Substitutions in a nanobody directed at the ribonuclease P protein component

The site considered here poses a problem of mixed chemistry. Its strands and flanking helices present aromatic and aliphatic side chains among serines, lysines and arginines, so a binder must cover nonpolar surface while accommodating hydroxyl groups and positive charge. The target is the ribonuclease P protein component from Bacillota, and the binder is a nanobody (VHH). All structures, and the binding outcomes drawn from them, are computed rather than measured.

Target sequence: MKQYESLKKSGDFSLVYHQGQSKANRQLVMYIRENGLGKNRLGISVSKKIGNSVVRHRLTRVIREVYRLNKEELIQGLDIVVIARGGAKGKGYEDLKGSFFHLAGLHKIVKK

Starting nanobody: DVQLQASGGGSVQAGGSLRLSCVASQNIVDWAPMGWYRQVPGSQRERVALIVDDKTIYAGSVEGRFTISRDNAKNSIYLQMNNLKPEDSAVYYCRADAETPYWGQGTQVTVSS

In silico complex, binder last:
Amino acid sequence: MKQYESLKKSGDFSLVYHQGQSKANRQLVMYIRENGLGKNRLGISVSKKIGNSVVRHRLTRVIREVYRLNKEELIQGLDIVVIARGGAKGKGYEDLKGSFFHLAGLHKIVKK
Amino acid sequence: DVQLQASGGGSVQAGGSLRLSCVASQNIVDWAPMGWYRQVPGSQRERVALIVDDKTIYAGSVEGRFTISRDNAKNSIYLQMNNLKPEDSAVYYCRADAETPYWGQGTQVTVSS
Repeated sequence: MKQYESLKKSGDFSLVYHQGQSKANRQLVMYIRENGLGKNRLGISVSKKIGNSVVRHRLTRVIREVYRLNKEELIQGLDIVVIARGGAKGKGYEDLKGSFFHLAGLHKIVKK
Repeated sequence: DVQLQASGGGSVQAGGSLRLSCVASQNIVDWAPMGWYRQVPGSQRERVALIVDDKTIYAGSVEGRFTISRDNAKNSIYLQMNNLKPEDSAVYYCRADAETPYWGQGTQVTVSS
């Protein structure tokens, strides 16, 4: 079972938002910031306007699974925050994987 | 292509208030990170305020005095600037981050003693 490291402290989220770079598409916003740790950490936020807690928890689980199964495709040393937007509502694994890696490509953080 | 139009700058005495507006030509405010930046001559633009989803982040020098907000129906963001100080004098720019950054034209804020 693949594991991943989470971005857990609110101060770490704030630092990524304050100092990081962002890209967005219709489904997701992605912030990245170099962390100096030699490893990646992921934070996930789902907009409250997308739906109730059941809908938001489902989106969180799907995005978490996209990252967990594909994280070896990314360069290391980044704090990554992914925010699900209205366009993510009702999307499944393959759509959200496509959206995630679209933004990762724009950030130039996908391994060659 | 997205155009951003910033307005609401002007001259005000120290302690006064101004409200800046930024209107986008397309429906971007609902989904893109948006922010206000400022620049004095000879310096780099600095981030003053950011709004992303439900979260707002401020530069320490303006926290408690400035408030960023958005109105999705008007496709606009705002910066309410209270208790203005002479050091807040700058050209203020709005910015939107999509697949590429979009910048508004600047609006001058001048705060006199």

Residues are numbered sequentially along each chain, not by an antibody convention. Substitutions always refer to the binder, and target residues are identified as such. In the starting model, CDR1 lies against target A24, N25, V29 and R85, CDR2 covers target Y17, H18, Y31 and S47, and CDR3 runs along target S22 to A24 and reaches target H102 and L106. Each mutant is built on and compared with the current lead, initially the starting nanobody.

(1) Predicted binding by the L50W mutant surpasses that of the starting design. In CDR2, L50 rests against target Y17 and Y31, whereas W50 forms a hydrogen bond with target Y31. The indole offers a broad nonpolar face together with an NH donor, which plausibly suits a tyrosine-rich patch better than a purely aliphatic side chain does. L50W is carried forward.

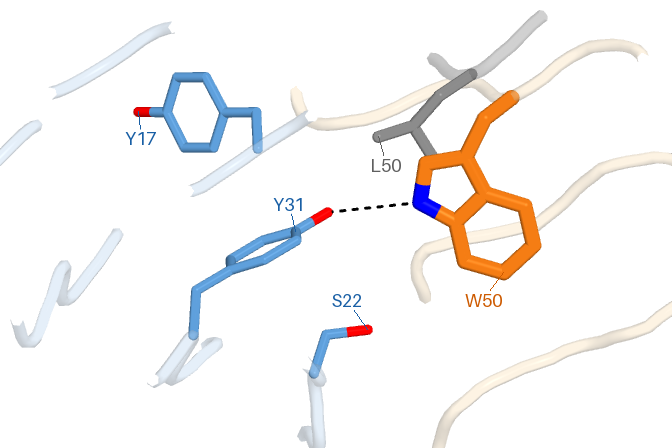
L50W near target Y17, S22 and Y31, with the old side chain in gray, the new one in orange and target residues in blue. Throughout, dashed lines are the polar contacts of just the one model drawn; the text counts only contacts that most of the models share.

(2) W31Y/V52S/I57F is evaluated for its effect on binding, and the prediction is favorable. In CDR1, the smaller Y31 keeps the contact with target A24 but not that with N25. In CDR2, S52 exchanges the valine's nonpolar contacts with target Y17 and Y31 for a hydrogen bond to the latter, and F57 lies against target Y17, giving up H18. The new polar bond or the pairing of aromatic rings may help, but their contributions cannot be separated. All three substitutions enter the lead.

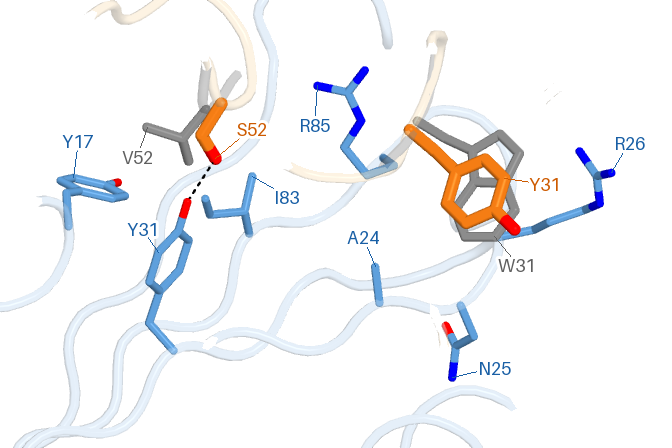
W31Y and V52S with target Y17, A24, N25, Y31 and R85.

(3) In the D97L mutant, the binder's modelled hold on the target is much weaker. D97, in CDR3, sits against target S22 and hydrogen-bonds to it. Leucine cannot make that bond, and the mutant has no reliable docked arrangement, suggesting that this polar contact helps position the loop. The lead is unchanged.

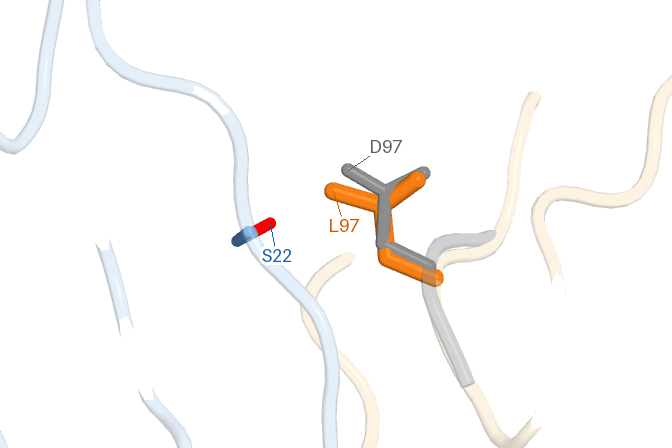
D97L laid onto the earlier design's pose, beside target S22.

(4) Summed up briefly, the prediction for N27W/F57V/E99V is far worse. N27, in CDR1, has no consistent target contact, but F57 covers target Y17, and E99 in CDR3 pairs its backbone with target A24 while touching H102 and L106. The mutant cannot be placed with confidence. Shortening two contacting side chains is a plausible cause, although the added tryptophan could also interfere. None of the three is retained.

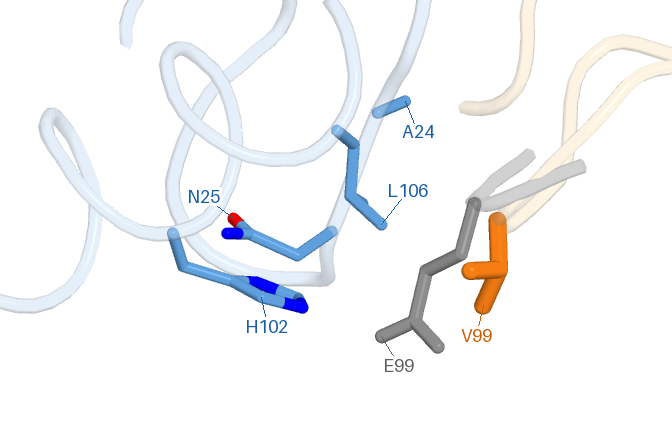
E99V laid onto the earlier design's pose, with target A24, N25, H102 and L106.

(5) Predicted binding after Y31R is worse than that of the current lead. The arginine leaves target A24 for a different patch, hydrogen-bonding to target S45 and the backbone of A84 and lying against S47 and I83. Binder S52 and F57 also gain contacts, with target Y31 and S14 respectively. These additions evidently do not compensate, perhaps because a flexible cation suits this basic surface less well than an aromatic ring. The lead keeps its tyrosine.

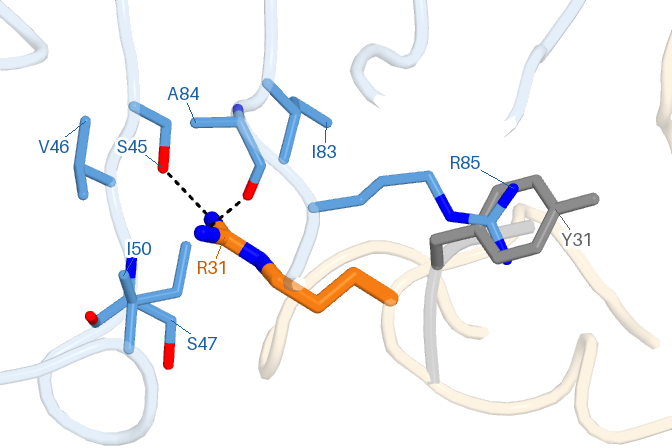
Y31R, with the old binder laid onto the new pose, near target S45, S47, I83 and A84.

(6) With Y31F/W50L in place, the target is predicted to be engaged far less well than by the current lead. The pair removes the hydroxyl from the ring that contacts target A24, along with the indole that bonds to target Y31, and no dependable pose emerges. The result agrees with the advantage of tryptophan in mutant 1, but the share due to Y31F is unknown. Both substitutions are set aside.

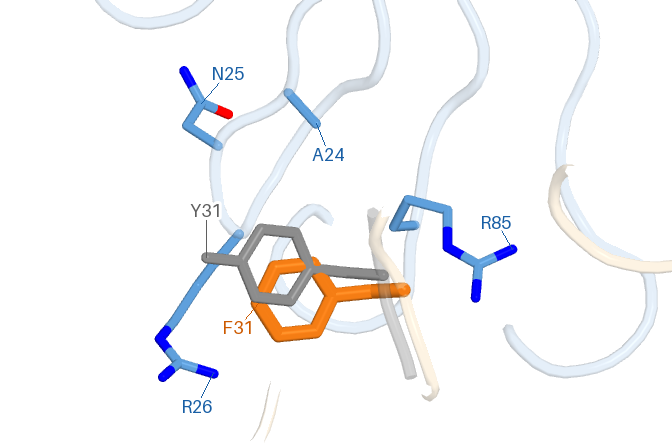
Y31F laid onto the earlier design's pose, with target A24, N25, R26 and R85.

(7) Computed binding by the P33I/D53H mutant trails that of the current lead by a wide margin. P33, in CDR1, fits against target V29 and Y31, while D53, in CDR2, hydrogen-bonds to target S47 and touches I83. The mutant's placement is uncertain. Losing the proline may loosen CDR1, and histidine removes a negative charge beside a basic loop; either could be responsible. The lead stands.

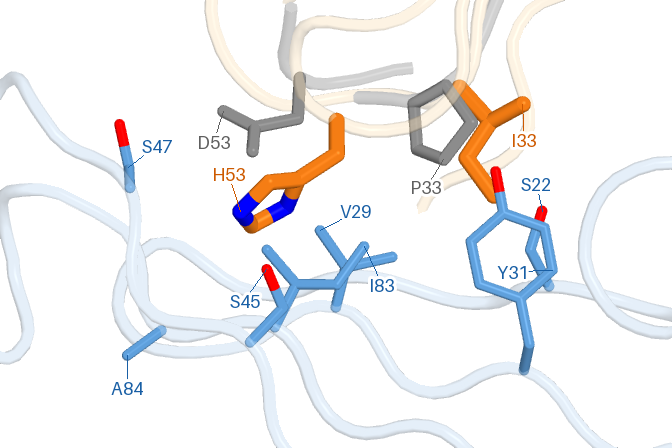
D53H and P33I laid onto the earlier design's pose, with target V29, Y31, S47 and I83.

(8) Y31H/S52L is assessed for its effect on binding, and the prediction is strongly unfavorable. Histidine puts a smaller, more polar ring where tyrosine meets target A24, and leucine cannot reproduce the hydrogen bond from S52 to target Y31. Without a trustworthy model of the complex, the loss cannot be traced to either position. Neither change is kept.

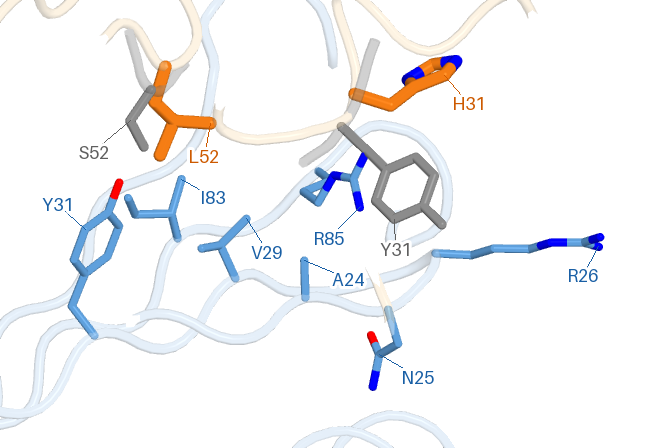
Y31H and S52L with target A24, N25, V29 and Y31.

(9) In the D97N mutant, the predicted grip on the target is much weaker. Asparagine nearly matches aspartate in size and could in principle still bond to target S22, yet the binder no longer docks convincingly. Together with D97L, this suggests that the position needs the carboxylate itself, as a stronger acceptor or as a negative charge facing a basic protein. D97 stays.

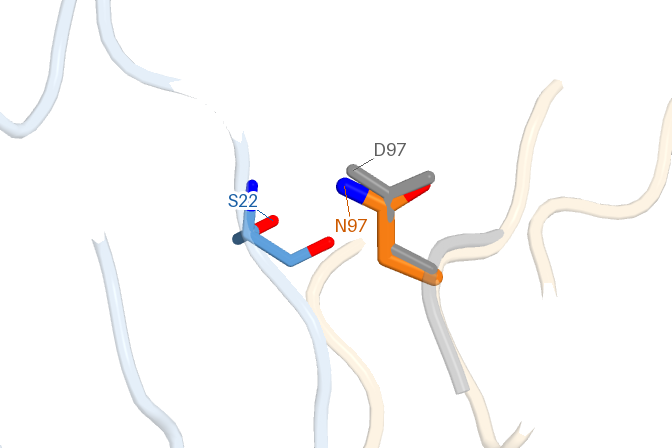
D97N laid onto the earlier design's pose, next to target S22.

(10) In a word, the predicted effect of K55R is neutral. K55, in CDR2, only grazes target Y17 and S45, whereas arginine settles against Y17. The charge is conserved and the closer contact brings no evident benefit, as might be expected at the margin of an interface. The lead retains lysine.

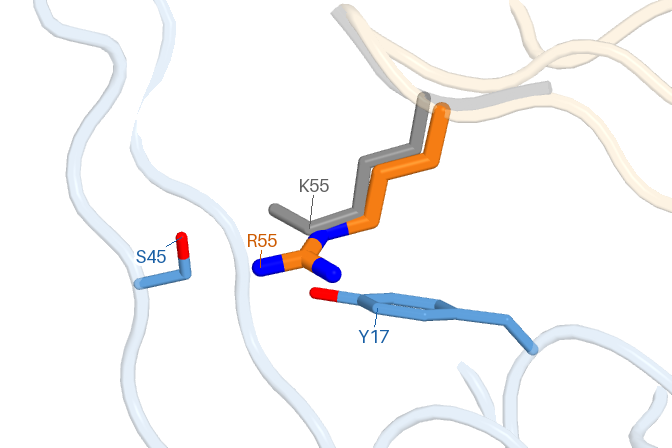
K55R with target Y17 and S45.

(11) Modelled binding after Y31F/W50L/F57I is far worse than that of the current lead. This mutant repeats the changes of mutant 6 and also restores the original isoleucine in place of the ring against target Y17. Again no credible pose is found. Because Y31F/W50L already fares so poorly, little can be inferred about position 57, and the lead is unchanged.

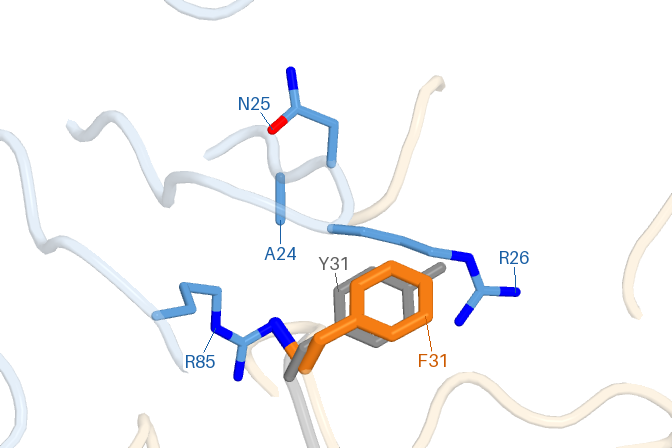
Y31F with target A24, N25, R26 and R85.

(12) With D53F in place, predicted engagement of the target is far poorer than in the current lead. The phenyl ring lies against target S47 and I83, and binder S52 gains contact with target Y31, but the aspartate's hydrogen bond to target S47 is gone. This single substitution suggests that nonpolar contact cannot replace a small, acidic acceptor beside the basic loop, a reading also consistent with mutant 7. D53 is retained.

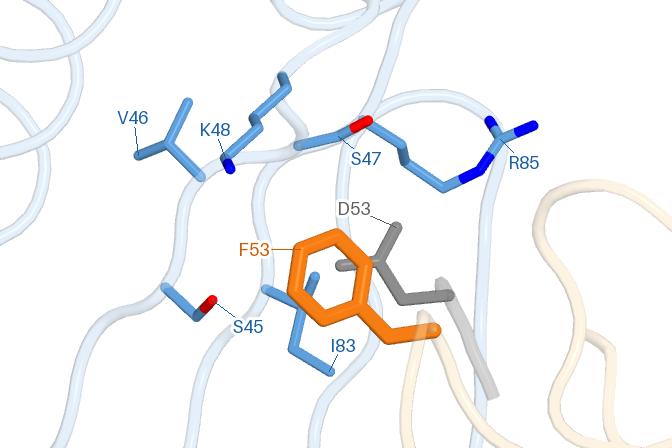
D53F with target S45, S47, K48, I83 and R85.

(13) Predicted binding by the S52I/P101Y mutant exceeds that of the current lead. I52 gives up the serine's hydrogen bond and nestles against target Y17 and Y31. In CDR3, P101 only brushes target K23, whereas Y101 hydrogen-bonds to the backbone of target S22. W50 trades its bond to target Y31 for one to the backbone of Y17 and gains contact with H18. D53 adds contact with target S47, while E99 loses H102. Better filling between the tyrosines and an added CDR3 anchor are both plausible explanations, and neither is isolated. Both substitutions join the lead.

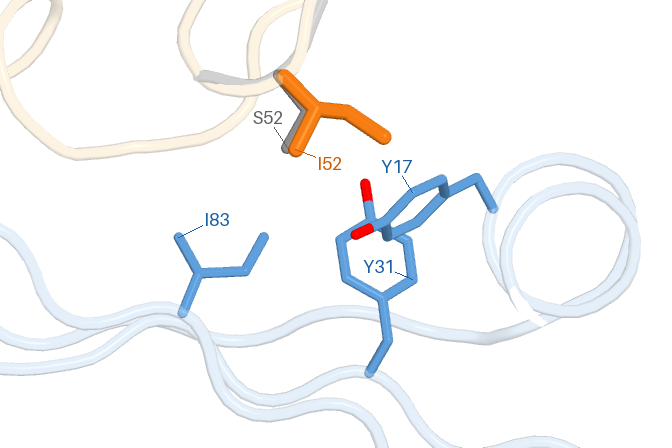
S52I with target Y17, Y31 and I83.

(14) Y31F/D54G/A98W is examined for its effect on binding, and the computed verdict is unfavorable. In the lead, binder Y31 now spans target A24, N25 and R26. F31 instead contacts target R85, also through a backbone hydrogen bond, while W98 in CDR3 takes over the vacated patch and keeps its backbone bond to target A24. In CDR2, G54 forfeits the aspartate's salt bridge with target K49, although binder D30 forms one instead. E99 regains target H102, and D53 loses contact with target R85. Much of the interface is thus reassigned, and the contacts do not single out a cause. The mutant is not adopted.

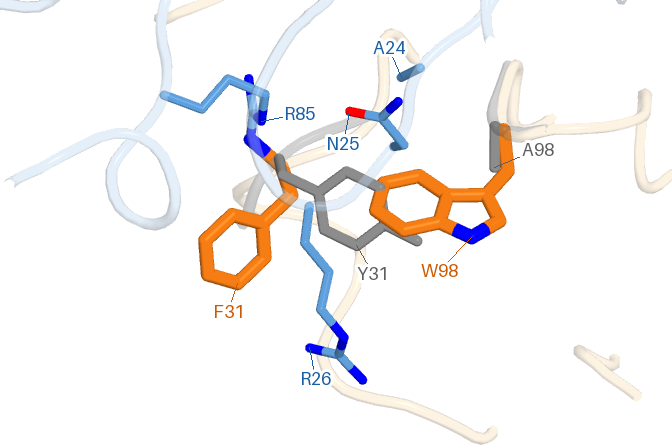
Y31F and A98W with target A24, N25, R26 and R85.

(15) In the Y31E/P33R/Y101T mutant, the binder's hold is expected to be much weaker. Charged side chains replace the ring against target A24 to R26 and the proline against target V29, while threonine is probably too short to reach the backbone of target S22 as tyrosine does. No pose is well supported, so these explanations remain tentative. The lead stands.

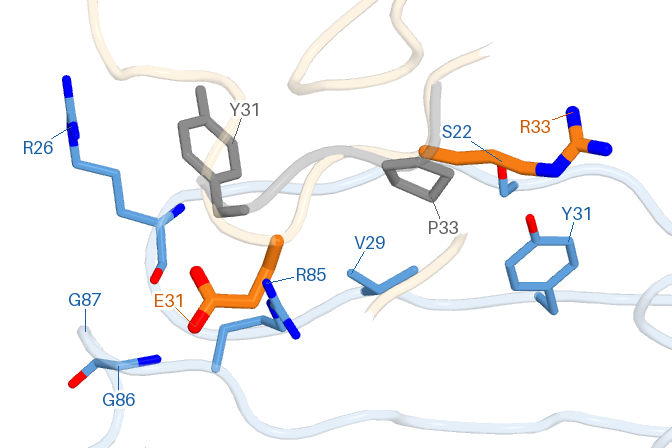
Y31E and P33R laid onto the earlier design's pose, with target R26, V29, Y31 and R85.

(16) Put in one word, the prediction for Y31W/W50L is worse. Both positions revert to their starting residues. W31 preserves the contacts with target A24, N25 and R26 and adds a backbone hydrogen bond to R85. L50, however, only skims target Y17 and Y31, losing the bond to the Y17 backbone and the contact with H18. E99 regains target H102, and D53 loses its contact with R85. Given mutant 1, position 50 is the likelier source of the decline. Neither reversion is kept.

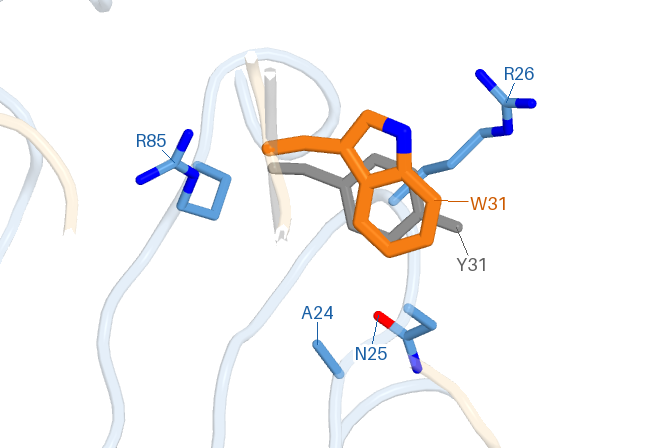
Y31W with target A24, N25, R26 and R85.

(17) Predicted binding after F57S/A98V/E99L is far worse than that of the current lead. Serine removes the ring covering target Y17 and H18. A98 and E99 both pair with target A24 through the backbone, and E99 also touches target L106. Such backbone bonds could survive substitution, but bulkier or branched side chains may disturb their alignment. The mutant lacks a reliable pose, leaving the cause unresolved, and is not carried forward.

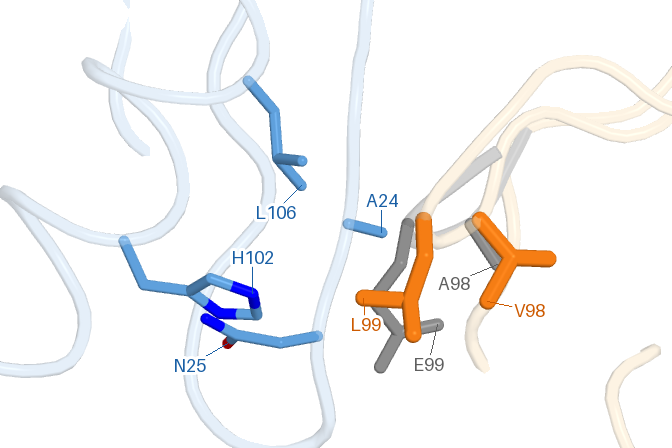
E99L and A98V laid onto the earlier design's pose, with target A24, N25, H102 and L106.

The best design overall is mutant 13, which differs from the start by W31Y/L50W/V52I/I57F/P101Y. It is predicted to bind far better than the starting nanobody, and its interface is modelled with confidence.

Final nanobody: DVQLQASGGGSVQAGGSLRLSCVASQNIVDYAPMGWYRQVPGSQRERVAWIIDDKTFYAGSVEGRFTISRDNAKNSIYLQMNNLKPEDSAVYYCRADAETYYWGQGTQVTVSS

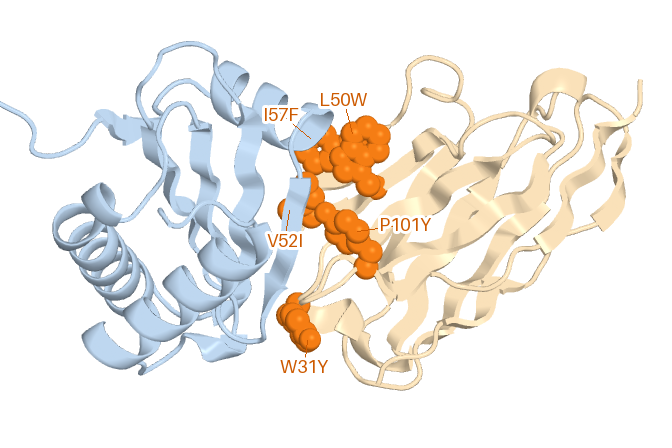
The final complex, with the target in pale blue, the binder in pale orange and side chains that differ from the start as orange spheres.

For this target, the predictions favor aromatic and nonpolar cover over target Y17, H18 and Y31, supplied by binder W50, I52 and F57. Tryptophan at position 50 has the most direct support. Position 52 holds valine, serine or isoleucine in successive leads, so its requirement is less certain. In CDR1, the favored arrangement is an aromatic residue at position 31 against target A24 to R26, with P33 against target V29.

The predictions also favor carboxylates at the polar parts of the site. Binder D97 bonds to target S22, D53 bonds to target S47 and forms a salt bridge with R85, and D54 pairs with target K49. In CDR3, A98 and E99 align their backbones with target A24, and Y101 reaches the backbone of target S22, although none of these three is tested alone.

The clearest changes to avoid are loss of the acid at position 97, even to an amide, a bulky ring at 53, arginine at 31 and a return to leucine at 50. Additional contacts are not sufficient in themselves: in these models, the better designs cover the target's tyrosines while keeping the acidic anchors in place.